The binder covered a surface formed mostly by β-strands on a peptidase A2 domain-containing protein from a Chloroflexota bacterium. This surface combined a hydrophobic patch, a rim of charged residues and an exposed strand edge.

Target sequence: MGRPRVRVAVRLPSLGEETIVDFVVDTGADRTLIHGRDRSRFASEAVRTGSGLAARARVSGISGTPAPYAVEDAEYIFEEDDGALWSLAGDVHVALDVAAPGVPSLLGRDVLDRVLFCISAEEITLEW

Starting minibinder, 63 residues: DRFEEALKKFYEKLSKLSEEDKKRFVRSPNFVWFFKDDIAFFKDIRTGRKYYIDEDGEIRRVR

Nothing was measured in the laboratory: all structures were computed, and each effect was judged from a model's assessment of the interface. Initially, the binder's first helix lay across target A9, I20, I77 and L85, while its first strand paired with the backbone of target L85 and S87.

The first candidate, F3E in the binder's first helix, was predicted to be severely damaging relative to the starting design. The phenylalanine had rested against target R7, V8, A9, I20, E79 and L85, and with glutamate the binder could not be placed reliably. A charged group probably could not stand in for a ring on this partly hydrophobic surface.

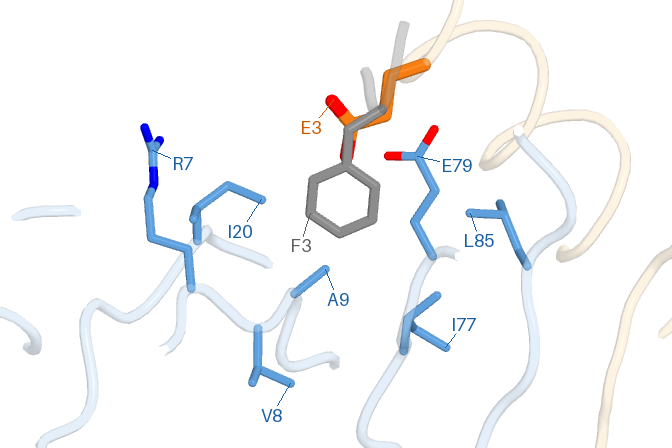
F3E is shown with the old side chain in gray, the new one in orange, and target R7, V8, A9, I20, I77, E79 and L85 in blue. Each close-up shows one of several predicted models, with close polar atoms joined by dashes; the text counts only contacts that most of the models share.

Combining D1R at the binder's N-terminus with F3N was predicted to be damaging. No dependable binding mode emerged. Arginine removed the negative charge that had paired with target R7, and asparagine replaced the ring with a small polar group, so either could have been responsible.

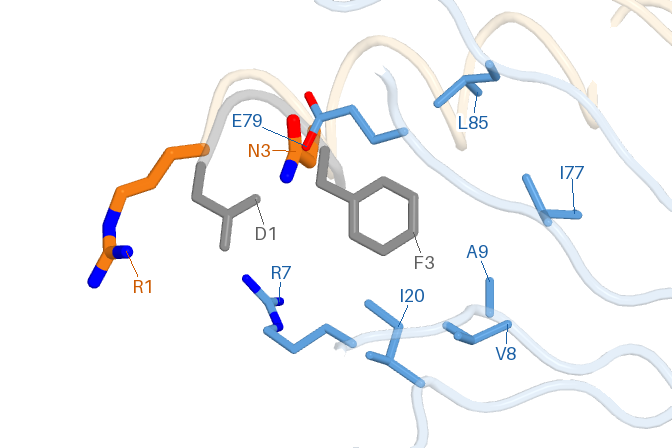
D1R and F3N are overlaid on the earlier pose, near target R7, A9, I20, E79 and L85.

The loop replacement S28N was predicted to be advantageous, and this candidate became the best design so far. Both serine and asparagine only grazed target A89, so local contacts did not explain the gain. Elsewhere, binder F10 reached target S87, while binder Y11 and I45 lost contact with target I77 and F117, respectively.

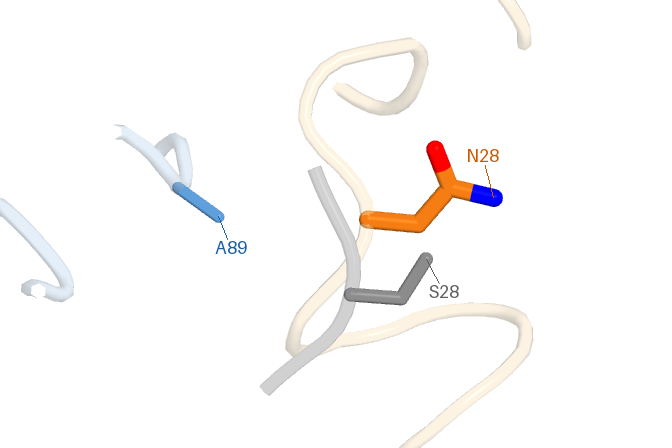
S28N is shown beside target A89.

Together, F10K and Y11R in the first helix were predicted to be tolerated, leaving the result essentially unchanged, and were not kept. Binder F10 had touched target I77, L85 and S87, and Y11 had lain against target R11 and E18. Both new side chains formed salt bridges with target E18, and the lysine still touched L85. These bridges, with added packing by binder W33, may have offset the lost aromatic contacts.

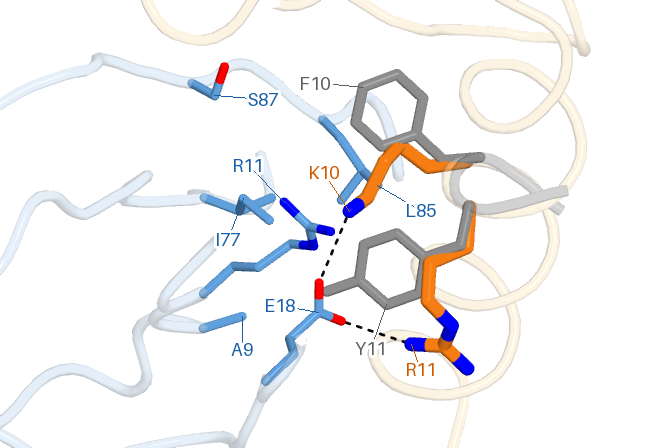
F10K and Y11R are shown with target A9, R11, E18, I77, L85 and S87.

P29D, in the loop before the binder's first strand, was damaging in the prediction. A backbone hydrogen bond to target R114 gave way to contact with target A89, and binder F10 lost some packing while W33 gained some. Proline restricts the backbone and may have held this loop in a useful shape.

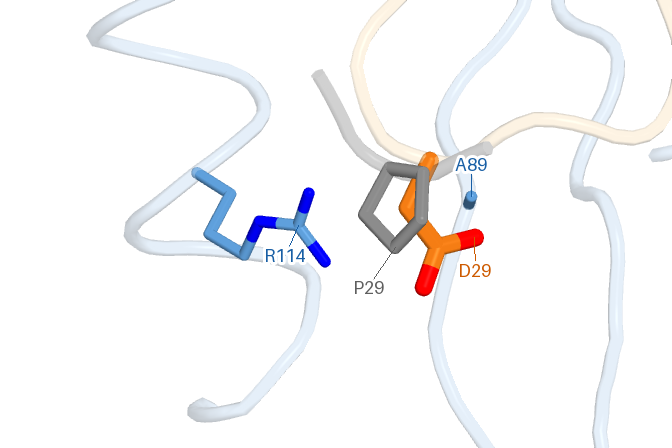
P29D is shown with target A89 and R114.

A candidate pairing P29F with K43D, in the second strand, was predicted to be highly damaging. Binder P29 had hydrogen-bonded through its backbone to target R114, and K43 had only brushed target E127. The new complex was too uncertain to distinguish the effect of a bulkier loop from that of the charge reversal.

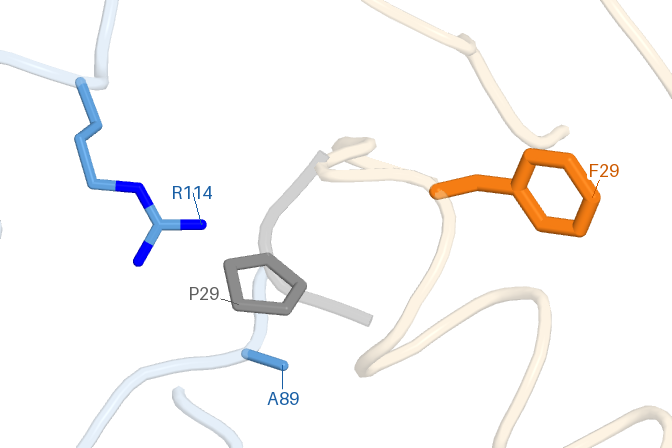
P29F is overlaid on the earlier pose beside target A89 and R114.

Severe damage was predicted for W33K with F35V, both in the first strand. The original residues had made backbone hydrogen bonds with target S87 and L85, respectively, and F35 had also leaned on L85. The candidate had no convincing placement, which suggested that one or both aromatic side chains supported the strand pairing or the binder's own fold.

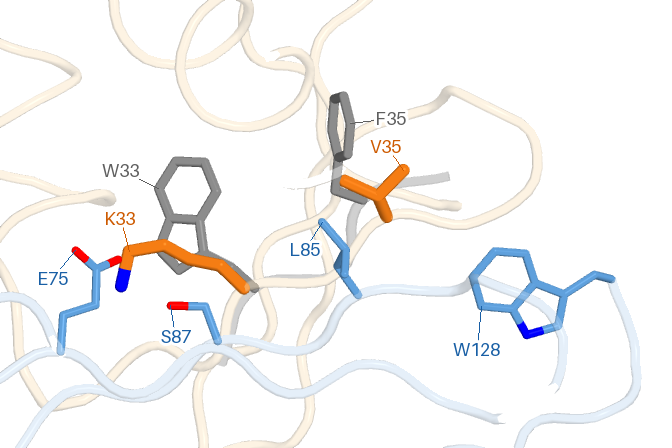
W33K and F35V are shown with target E75, L85, S87 and W128.

On the same strand, F34W was predicted to be damaging. Phenylalanine had contacted target A84, whereas tryptophan reached target W86 and I124. Although other binder residues gained contact with target I77, binder F10 came away from I77, L85 and S87. Accommodating the larger ring may have shifted the helix.

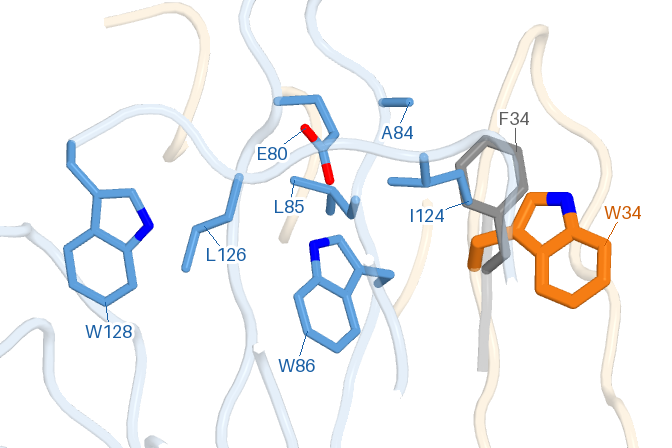
F34W is shown among target residues including A84, W86, I124 and W128.

The loop replacements N28I and P29E were together predicted to be very damaging. Binder N28 had lightly touched target A89, and the P29 backbone had bonded to target R114, but no new contacts could be assigned with confidence. The result was consistent with a role for proline, without isolating it.

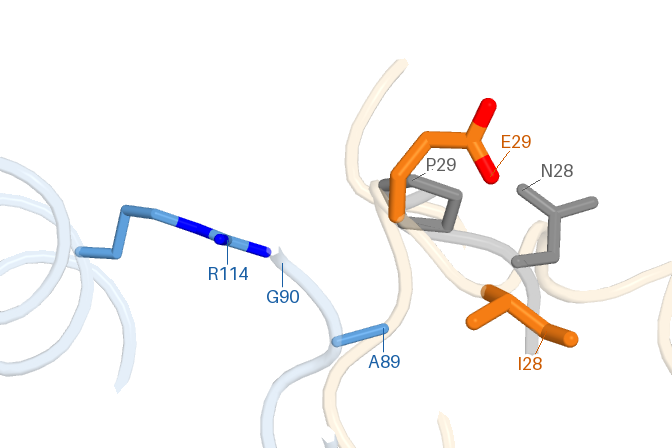
N28I and P29E are shown with target A89, G90 and R114.

On its own, F10K was predicted to be severely damaging. It removed the ring that had covered target I77, L85 and S87, and left the binder without a reliable position. The same replacement had been tolerated alongside Y11R, so that arginine apparently compensated, perhaps through its salt bridge with target E18.

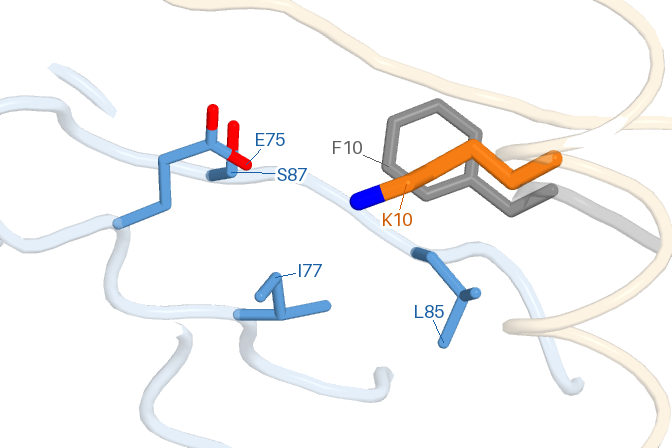
F10K is shown with target E75, I77, L85 and S87.

For L7Y in the first helix, combined with P29W in the loop, the predicted effect was strongly damaging. Binder L7 had nestled among target A9, I20 and I77, and the candidate yielded no trustworthy complex. Tyrosine may have been too large or polar for that site, although losing proline was another possible cause.

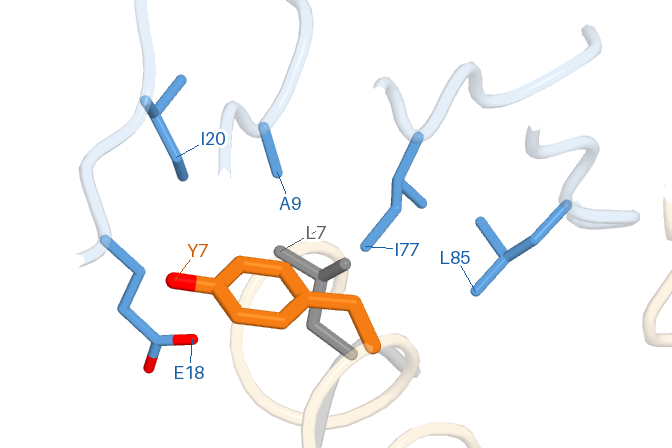
L7Y is shown with target A9, E18, I20, I77 and L85.

E4K in the first helix and F35K in the first strand were jointly predicted to be damaging. Binder K4 still touched target I20. Binder K35 preserved the backbone hydrogen bond with target L85 but lost the ring's packing against it. That loss was a plausible cause, as was the added positive charge near target R7.

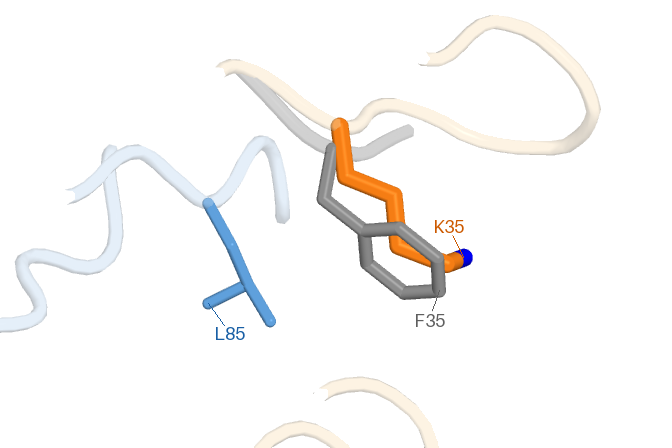
F35K is shown beside target L85.

Y11R with N28T was predicted to be strongly advantageous, and both were carried forward in the best design so far. Tyrosine's packing against target R11 and E18 was exchanged for a salt bridge between the binder's arginine and E18. Binder residue 28 stayed peripheral, skimming target P13 and E75 instead of A89. Binder E4 also gained a salt bridge with target R7, and P29 traded target R114 for D73. Charge pairing with E18 offered a reasonable explanation, but neither replacement was tested alone.

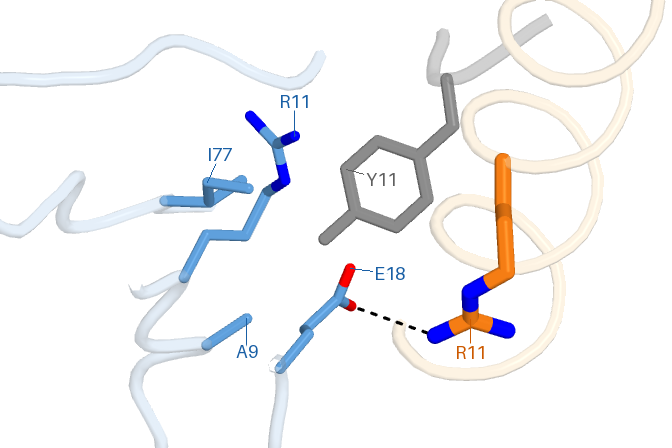
Binder replacement Y11R is shown with target A9, R11, E18 and I77.

Against this new background, L14F in the first helix was predicted to be highly damaging. Leucine had made no persistent contact with the target, yet with phenylalanine the binding mode became uncertain. The contacts did not explain this, though the larger ring may have disturbed the binder's own packing.

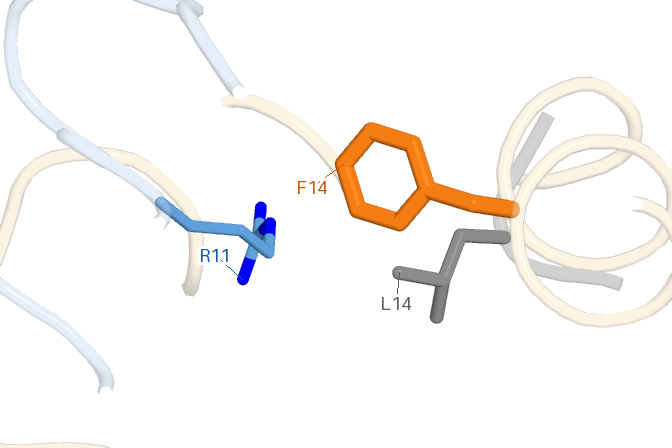
L14F is overlaid on the earlier pose near target R11.

The candidate carrying V26L in the second helix and K43A in the second strand was damaging in the model. Valine had only skirted target R11, P13 and E75, whereas leucine settled against E75. Alanine lost the lysine's contact with target W128, and the bridge from binder E4 to target R7 also disappeared. These losses may have outweighed the new contacts.

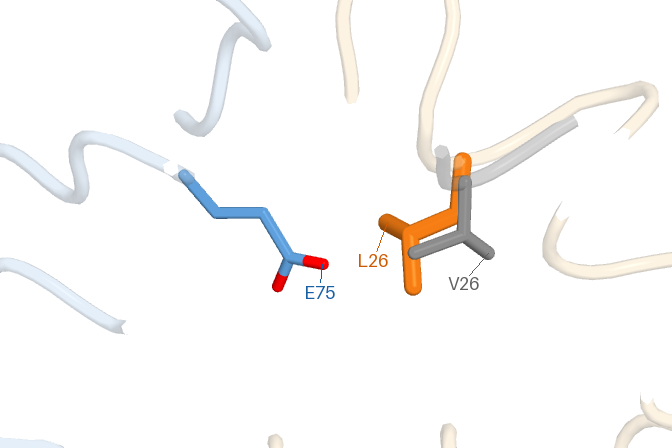
V26L is shown beside target E75, with the old binder overlaid on the new pose.

F3I and A6V, both in the first helix, were together predicted to be very damaging. Binder F3 had sat among target R7, V8, A9, I20, E79 and L85, and binder A6 had touched L85. The candidate could not be positioned with confidence. Isoleucine may not have filled the ring's space, valine may have crowded L85, and both β-branched residues tend to suit helices poorly, but their effects could not be separated.

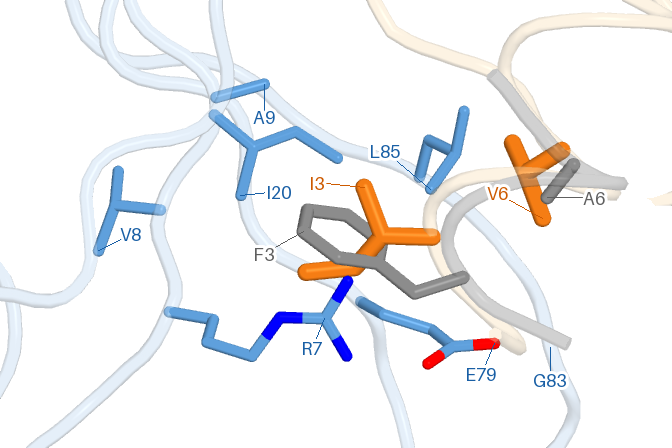
F3I and A6V are overlaid on the earlier pose, near target R7, V8, A9, I20, E79, G83 and L85.

K43W alone was predicted to be severely damaging. Unlike lysine, tryptophan lay against target F117 and A121 rather than W128. Binder F34 also lost W128, and binder L7 lost target L85. As with alanine, a poorer result accompanied loss of the W128 contact, suggesting that lysine's long, flexible chain suited that ring.

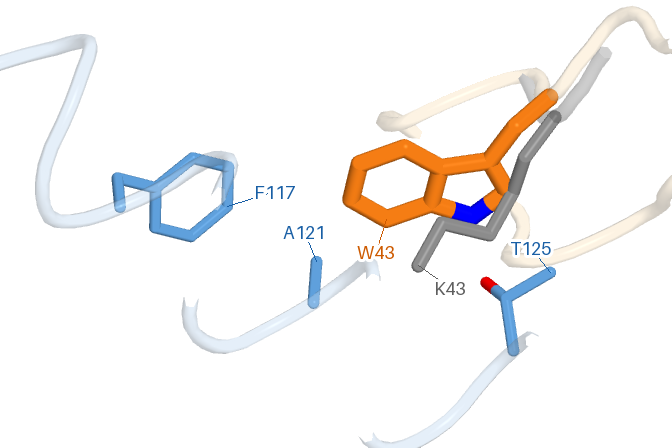
K43W is shown with target F117, A121 and T125, with the old binder overlaid on the new pose.

In the first strand, V32L was predicted to be damaging. Valine had contacted target L88 and W128, whereas leucine retained only W128. The shorter, β-branched valine, which generally favors strands, probably fitted this space better.

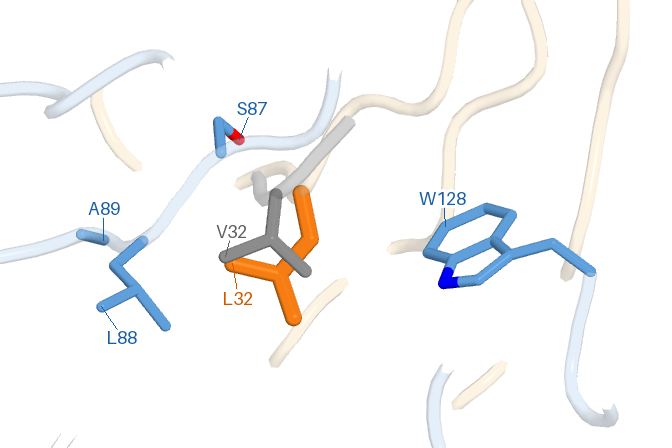
V32L is shown with target S87, L88, A89 and W128.

The best design overall came from the Y11R and N28T candidate. It differed from the start by Y11R and S28T, and its confidently modelled interface was predicted to be much better.

Final sequence: DRFEEALKKFREKLSKLSEEDKKRFVRTPNFVWFFKDDIAFFKDIRTGRKYYIDEDGEIRRVR

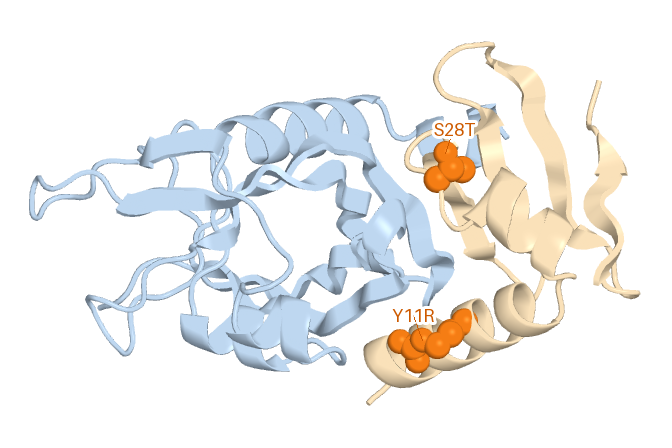
The final complex is shown with the target in pale blue, the binder in pale orange, and the side chains introduced by Y11R and S28T as orange spheres.

For this target, the predictions favor a helix that covers the hydrophobic patch of A9, I20, I77 and L85, using phenylalanine at binder positions 3 and 10, leucine at 7 and a small residue at 6. The evidence for the last two came only from paired replacements. Around the patch, they favor complementary charges: acidic binder residues at 1 and 4 facing target R7, and arginine at 11 facing target E18. Binder R2 and K36 also paired with target E79 and D82, respectively, but were never varied.

The predictions also favor a strand that pairs with the backbone of target L85 and S87, carrying binder V32, W33, F34 and F35, with V32, F34, F41 and K43 gathered around target W128. The preceding loop fared best with a small polar residue at 28 and proline at 29. The predictions argue against polar or charged side chains at binder position 3, against lysine at 10 without arginine at 11, and against added bulk at 14, 32, 34 or 43, even where a larger side chain reaches new target residues.